The target is bacterial 2-iminobutanoate/2-iminopropanoate deaminase: MKEVIATPNAPQAIGPYSQARMFGDYLFTSGQIAIDPRTGEVVAGGIEAQSVQVMENLRQVLLAGGMSFDDVVKTTVFITNMDDFAAVNEVYGRYFTGKLPARSCVGVANLPKGVLVEIEVIAGSHSK

The starting binder is an antibody Fv: VH: EVQLVESGAEVKKPGSSVKVSCKASGYEFKNHVMHWVRQAPGQGLEWMGGIVIVRDRAYYAQKFQGRVTITADESTSTAYMELSSLRSEDTAVYYCARLEYPPWEDEGVWGQGTTVTVSS VL: QSALTQPASVSGSLGQSVTISCTGTSSDVVKYKLVSWYQQHPGKAPNLMIYESYRASGVSNRFSGSKSGNTASLTISGLQAEDEADYYCSSEGGKFSYVFGGGTKLTVL

Predicted complex (target, then binder):
Amino acid sequence: MKEVIATPNAPQAIGPYSQARMFGDYLFTSGQIAIDPRTGEVVAGGIEAQSVQVMENLRQVLLAGGMSFDDVVKTTVFITNMDDFAAVNEVYGRYFTGKLPARSCVGVANLPKGVLVEIEVIAGSHSK
Amino acid sequence: EVQLVESGAEVKKPGSSVKVSCKASGYEFKNHVMHWVRQAPGQGLEWMGGIVIVRDRAYYAQKFQGRVTITADESTSTAYMELSSLRSEDTAVYYCARLEYPPWEDEGVWGQGTTVTVSS
Amino acid sequence: QSALTQPASVSGSLGQSVTISCTGTSSDVVKYKLVSWYQQHPGKAPNLMIYESYRASGVSNRFSGSKSGNTASLTISGLQAEDEADYYCSSEGGKFSYVFGGGTKLTVL
């Protein structure tokens, strides 16, 4: 099982971190922000557009580790304005099947590149 | 350029098996799931299963559990679907496909389809 | 038996709009799932048109997708002759599983 997950279909790591790490049967992602991996730029639009890009970036990182959102057991959602929670939640909810992961949602002062939302996940293989 | 190229049409007798290949090019084969979807004449699309390449782990629709085997060979970027104990109702076009598209992909990625005819 | 129900056929006149529905048998099939729409012309493989409300690259803005409750909808405006095809919805389940609707034949009058 490889320890470092990398895919060109999600934003490349631009510092001392990996897109994700595997440990045993668990996958740990870096926080994903609303960068289009083809352009390297934050997507246009507001909280809904950014939330979609974040979730699709997470989807690609998970896929590169051989996992889907059904394997996610924990999410952490960072937002800069708690008034955005309902909009983030609407997009976020589209990606999870039956059993929902545990979640923390916290307001923070700032996020990288001035984005509105950042999400990281922990996923575990159910194949064992 | 992303391509999925399937093996040629097959004519089989009931009770035999068929193995369809799907050769992928133009992308990181191991970073994706290869799915198999069939379509009987005049019928809709039916998901059969898929293989998570990086984990070498296949998942199957319950209807096909026990009759279908999906495998992959990373060295040749080729996936395979084998369906055993064939019956006339297995006559269909069999597609390989990637179904987890990022929204920015230029086109869907499906093989051209392999016609399997099961007759006596 | 698909968990996604589509009308068997719909029709519309050139230049008009048509909506194709895709209804899940329970809320866990559409409402809480990622839904896609595929177009299939005769003799060809399906083509991804819509992923949730996002159009696939190269797909005309005449195509739009939406969801309300347990129903996803594909709307095609300004109907053209080449829109005549079969249309399928799908939803993603756990363990990379997928369900396809039964398909809808669109006739352009």
């Amino acid at each position: 099982m490889k320890e470092v997950i990398a895919t060109p279909n999600a934003p490349q790591a631009i510092g001392p971190y990996s897109q994700a790490r595997m440990f045993g049967d668990y996958l740990f992602t870096s926080g994903q922000i609303a960068i289009d991996p083809r352009t390297g730029e934050v997507v246009a639009g507001g909280i809904e557009a950014q939330s979609v890009q974040v979730m699709e970036n997470l989807r690609q990182v998970l896929l590169a580790g051989g996992m889907s959102f059904d394997d996610v057991v924990k999410t952490t959602v960072f937002i800069t304005n708690m008034d955005d929670f309902a909009a983030v939640n609407e997009v976020y909810g589209r990606y999870f099947t039956g059993k929902l992961p545990a979640r923390s949602c916290v307001g923070v002062a700032n996020l990288p590149k001035g984005v509105l939302v950042e999400i990281e996940v922990i996923a575990g293989s159910h194949s064992k | 350029e992303v391509q999925l190229v399937e093996s040629g049409a097959e004519v089989k007798k009931p009770g035999s098996s068929v193995k369809v290949s799907c050769k992928a090019s133009g992308y990181e084969f191991k970073n994706h799931v290869m799915h198999w979807v069939r379509q009987a004449p005049g019928q809709g699309l039916e998901w059969m299963g898929g293989i998570v390449i990086v984990r070498d782990r296949a998942y199957y629709a319950q209807k096909f559990q026990g009759r279908v085997t999906i495998t992959a060979d990373e060295s040749t970027s080729t996936a395979y679907m084998e369906l055993s104990s064939l019956r006339s109702e297995d006559t269909a076009v069999y597609y390989c496909a990637r179904l987890e598209y990022p929204p920015w992909e230029d086109e869907g990625v499906w093989g051209q389809g392999t016609t399997v005819t099961v007759s006596s | 038996q698909s968990a996604l129900t589509q009308p068997a056929s719909v029709s519309g006149s050139l230049g008009q709009s048509v909506t194709i529905s895709c209804t899940g048998t329970s809320s866990d099939v559409v409402k809480y799932k990622l839904v896609s729409w595929y177009q299939q012309h005769p003799g060809k493989a399906p083509n991804l048109m819509i992923y949730e409300s996002y159009r696939a690259s190269g797909v005309s803005n005449r195509f739009s997708g939406s969801k309300s409750g347990n129903t996803a909808s594909l709307t095609i405006s300004g109907l053209q002759a080449e829109d005549e095809a079969d249309y399928y919805c799908s939803s993603e389940g756990g363990k990379f599983s997928y369900v396809f609707g039964g398909g809808t034949k669109l006739t352009v009058l």

The site centres on the target helix bearing Glu56, Arg59 and Leu63, flanked by Arg94 and Tyr95 on another helix and by loops around Pro8, Arg38 and Gly66. Binder residues carry H: for the heavy chain or L: for the light, target residues have no prefix, and numbering is sequential along each chain. All structures and outcomes are computed predictions of the interface, not measurements.

## Variant 1

What happens to predicted binding with H:Arg55→Gln? It likely goes down. In CDR-H2, arginine rests against Gly66 and hydrogen-bonds to Ser125. Glutamine stays against Gly66 and bonds to its backbone but loses Ser125, suggesting that arginine's reach or charge matters. The start remains the running best.

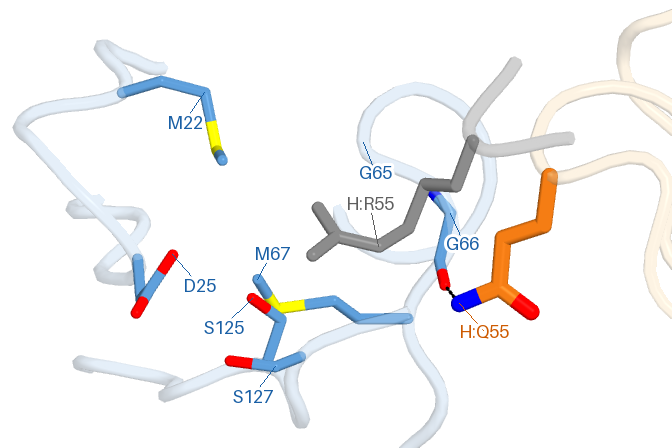
H:Arg55→Gln near Gly66 and Ser125, with the old side chain gray, the new one orange and target residues blue. Here and below, any dashes link polar atoms that lie close in one sampled model; the text goes by what most predictions agree on, which may be fewer bonds.

## Variant 2

What is the expected outcome of H:Asn31→Phe? Probably improved binding. This CDR-H1 asparagine only grazes the target, whereas phenylalanine lies against Thr7 and Pro8 and makes a backbone hydrogen bond to Asn9. Its ring plausibly suits proline's nonpolar surface.

Nearby, H:Val33 meets Leu63, H:Val54 meets Ala64, and H:Arg55 trades Ser125 for a salt bridge with Glu3, although H:Val52 leaves Gly66 and H:Pro102 leaves Gln60. The edit is carried forward.

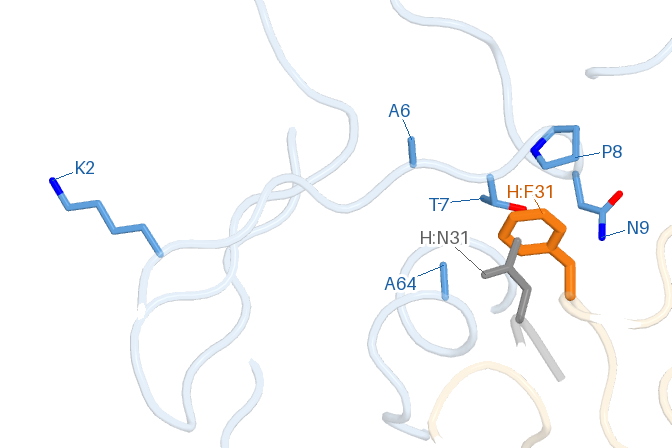
H:Asn31→Phe beside Thr7, Pro8 and Asn9.

## Variant 3

Is predicted binding lower or higher after H:Glu105→Ile? Higher. Both side chains merely brush Arg38 from CDR-H3, so direct contacts do not explain the gain. Elsewhere, L:Gly94 gains a backbone hydrogen bond to Thr97, while L:Leu34 loses one to Arg94. The edit joins H:Phe31 in the running best.

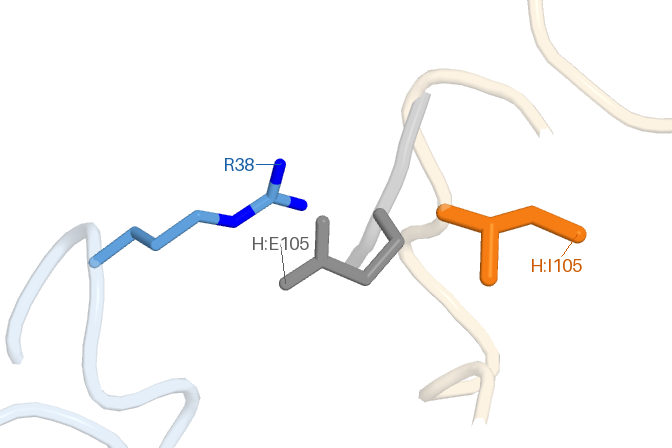
H:Glu105→Ile near Arg38.

## Variant 4

Does pairing H:Phe31→Asn with H:Pro102→Leu improve modelled binding, or is it a liability? It is a large liability. Asparagine gives up the hold on Thr7, Pro8 and Asn9. In CDR-H3, proline only skims Glu56 and leucine reaches Gln60, but neighbouring contacts with Val52, Leu63 and Ala64 disappear. This variant alone cannot divide the blame, and neither edit is kept.

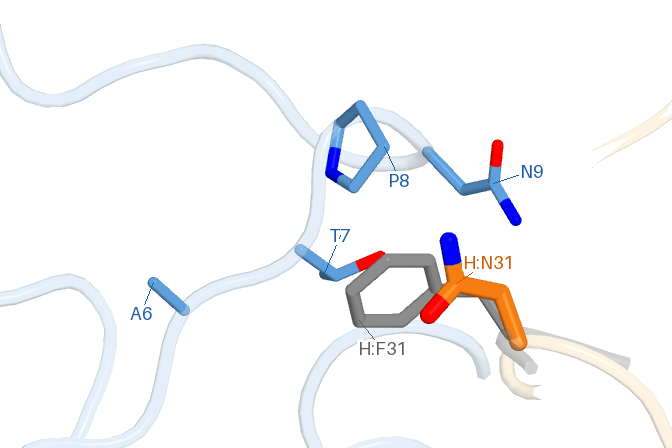
H:Phe31→Asn, one of the paired edits, beside Thr7, Pro8 and Asn9.

## Variant 5

What does H:Phe31→Asn alone do to predicted affinity? It lowers it. The ring's packing and the backbone bond to Asn9 go, and H:Val52 returning to Gly66 apparently cannot compensate. The drop is smaller than the pair's, implying that H:Leu102 adds to the damage there. H:Phe31 stays.

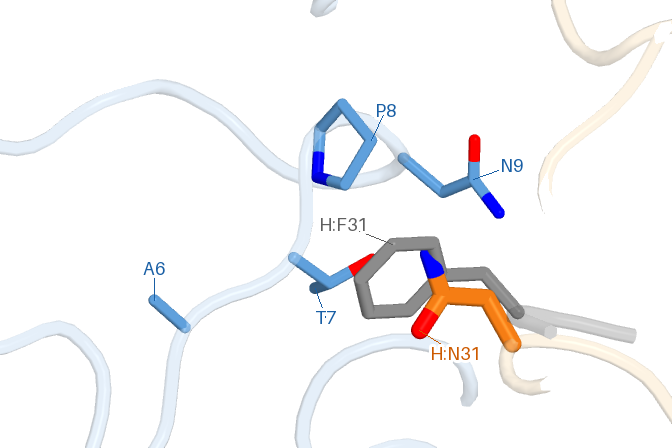
H:Phe31→Asn with Ala6 through Asn9.

## Variant 6

What happens to computed binding with L:Tyr51→His? It likely falls. This framework tyrosine leans on Glu56 and hydrogen-bonds to both Glu56 and Arg59. Histidine makes no lasting contact, probably because it is too short to reach the helix. Tyrosine is retained.

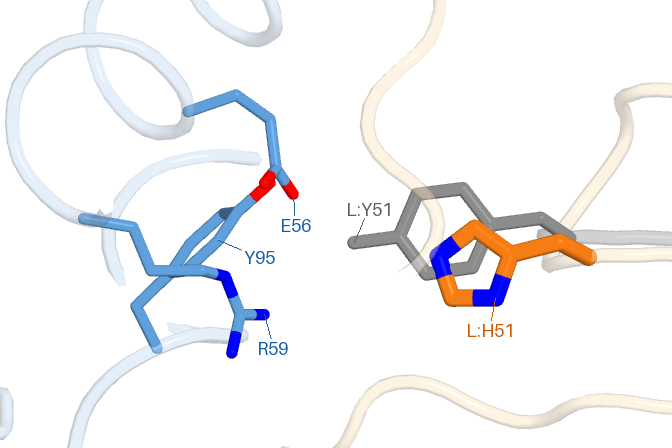
L:Tyr51→His near Glu56, Arg59 and Tyr95.

## Variant 7

What is the expected outcome of H:Pro102→Leu alone? Probably diminished binding. Leucine again replaces a glancing contact with Glu56 by packing against Gln60, but H:Pro103 leaves Val52 and L:Gly94 loses its bond to Thr97. Proline restricts the backbone and may hold CDR-H3 in a useful shape. It stays in the running best.

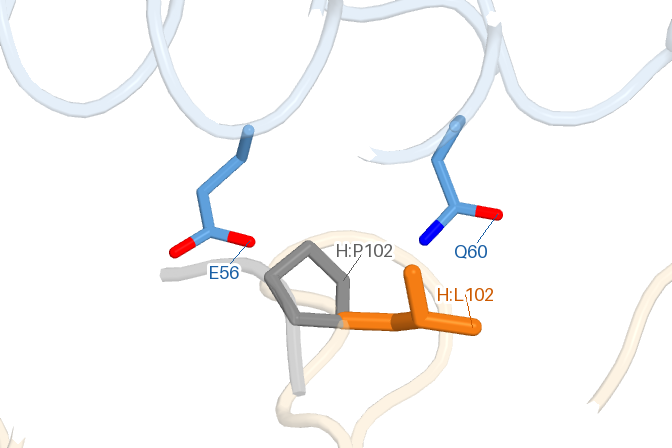
H:Pro102→Leu near Glu56 and Gln60.

## Variant 8

Is modelled binding lower or higher after H:Asp106→Asn? Neither; it is essentially the same. The neutral amide loses this CDR-H3 aspartate's salt bridge with Arg38, and H:Trp104 comes off Pro37. The bridge may barely repay the cost of drawing its charges out of water. The edit is not adopted.

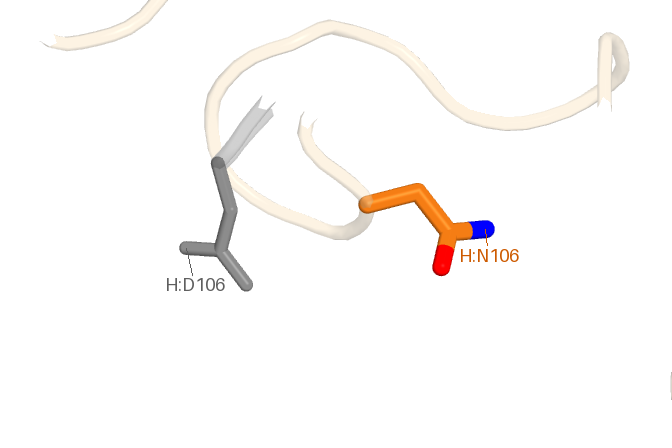
H:Asp106→Asn, with the old binder laid onto the new pose and no target residue close enough to draw.

## Variant 9

Does L:Glu52→Ser improve predicted binding, or is it a liability? It is a liability. The CDR-L2 glutamate forms a salt bridge with Arg94, which the short, uncharged serine scarcely reaches. L:Leu34 regains its backbone bond to Arg94, but the hydrogen bonds from L:Tyr51 to Arg59 and L:Gly94 to Thr97 vanish. Glutamate may help seat the light chain, and it is kept.

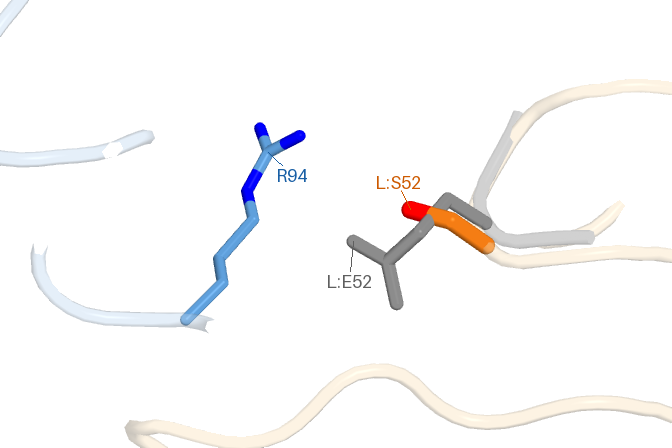
L:Glu52→Ser near Arg94.

## Variant 10

What do H:Phe31→Asn and H:Asp106→Asn together do to computed affinity? They lower it. The grip on the Pro8 loop and the Arg38 bridge both go, as do contacts with Val52, Ala64 and Thr97. The single edits point to the missing phenylalanine as the main cause. The running best is unchanged.

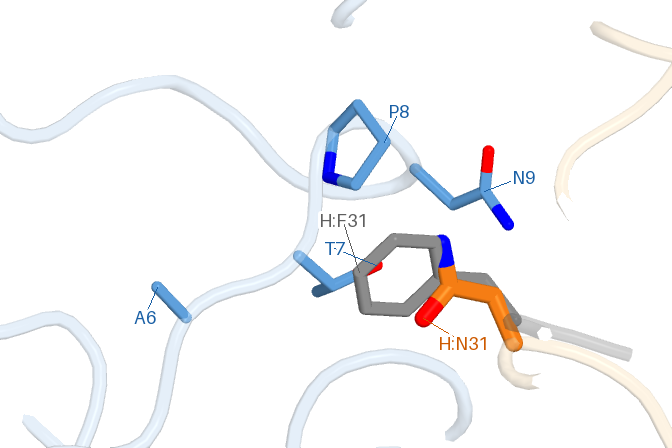
H:Phe31→Asn in the paired variant, beside Ala6 through Asn9.

## Variant 11

What happens to modelled binding with L:Leu34→Met? It likely goes down. Both side chains sit against Arg94 and Tyr95 from CDR-L1, and only the L:Gly94 bond to Thr97 is lost, so contacts explain little. Branched leucine, which stays, may fit more snugly than flexible methionine.

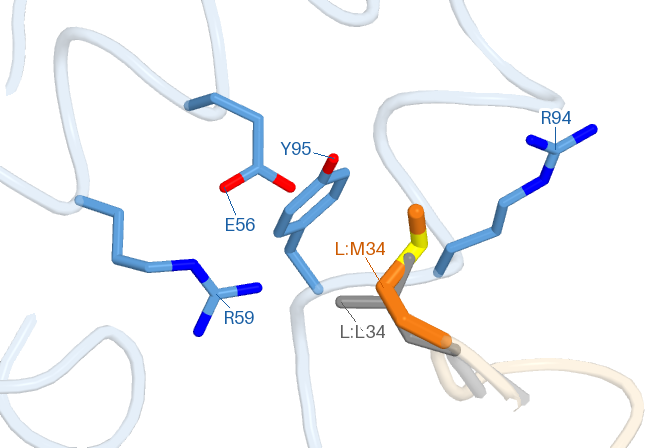
L:Leu34→Met among Glu56, Arg59, Arg94 and Tyr95.

## Variant 12

What is the expected outcome of L:Tyr54→Thr with L:Glu92→Arg? Probably weaker binding. In CDR-L2, threonine loses tyrosine's contact with Val52. In CDR-L3, arginine replaces a salt bridge to Arg59 with a like charge pressed against it. Lost packing and repulsion could both contribute, but neither edit is tested alone. Both are dropped.

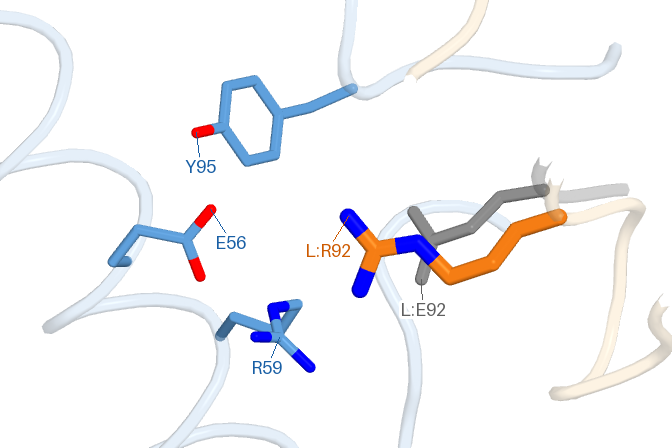
L:Glu92→Arg near Glu56, Arg59 and Tyr95.

## Variant 13

Is predicted binding lower or higher after H:Ile105→Lys with L:Tyr32→Ile? Higher. Lysine, like isoleucine before it, hardly meets Arg38. In CDR-L1, tyrosine skims Gly93, Arg94 and Phe96, while its replacement makes no consistent contact. The contacts do not explain the gain, and neither edit can take sole credit. Both are carried forward.

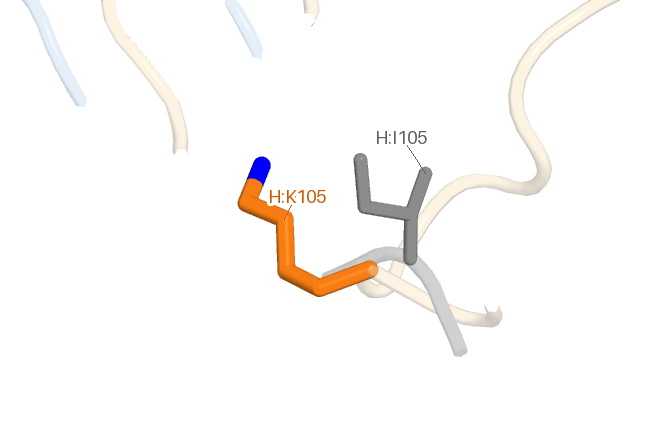
H:Ile105→Lys, with no target residue close enough to draw.

## Variant 14

Does L:Leu34→Asp improve computed binding, or is it a liability? It is a liability. Aspartate gains a salt bridge with Arg59 but abandons the packing against Arg94 and Tyr95. L:Glu52 also loses its Arg94 bridge, and H:Arg55 its bond to the Gly65 backbone. Together with the methionine result, this suggests that both nonpolar character and shape matter here. Leucine stays.

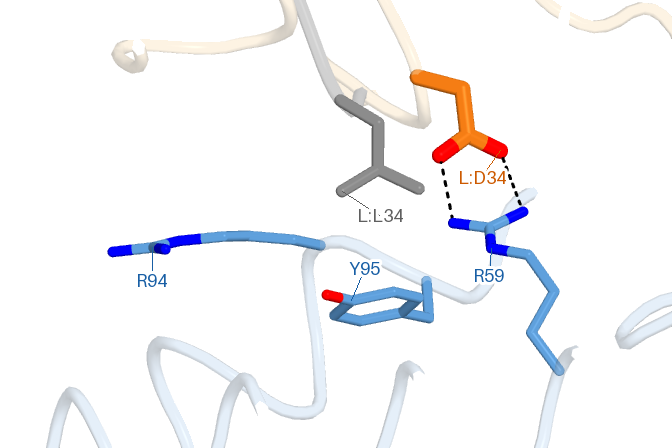
L:Leu34→Asp among Arg59, Arg94 and Tyr95.

## The overall best

Variant 13 is the best design, with predicted binding far better than the start's. It carries H:Asn31→Phe, H:Glu105→Lys and L:Tyr32→Ile.

Its sequence is: VH: EVQLVESGAEVKKPGSSVKVSCKASGYEFKFHVMHWVRQAPGQGLEWMGGIVIVRDRAYYAQKFQGRVTITADESTSTAYMELSSLRSEDTAVYYCARLEYPPWKDEGVWGQGTTVTVSS VL: QSALTQPASVSGSLGQSVTISCTGTSSDVVKIKLVSWYQQHPGKAPNLMIYESYRASGVSNRFSGSKSGNTASLTISGLQAEDEADYYCSSEGGKFSYVFGGGTKLTVL

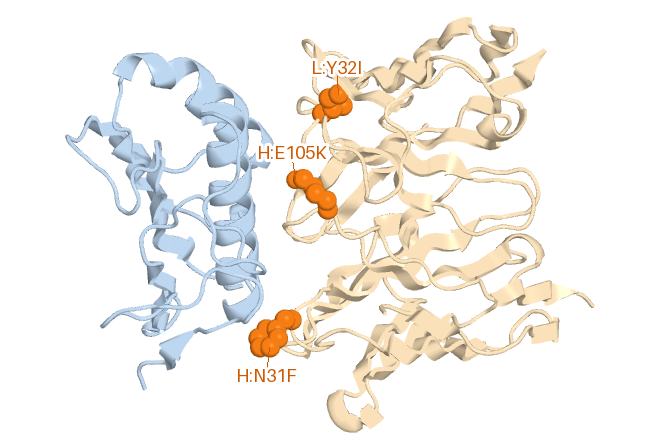
The final complex, with the target pale blue, the binder pale orange and side chains that differ from the start as orange spheres.

## What this target wants

The predictions favor an aromatic ring at H:31 against Thr7 and Pro8, arginine at H:55 reaching Glu3 and Gly65, and proline at H:102. On the light chain, they favor leucine at L:34 against Arg94 and Tyr95, tyrosine at L:51 bonding to Glu56 and Arg59, and glutamate at L:52 facing Arg94. L:Tyr54 on Val52 and L:Glu92 opposite Arg59 are supported only as a pair. H:Trp104, spanning the Arg38 loop and central helix, and L:Phe96, against Leu63, Met67 and Ser68, also carry the modelled interface but are never varied.

The predictions argue against shortening the side chains at H:31, H:55, L:51 or L:52, and probably against placing a positive charge beside Arg59. Salt bridges need judging individually: the one from H:Asp106 appears dispensable, and a new one from L:34 does not make up for losing leucine.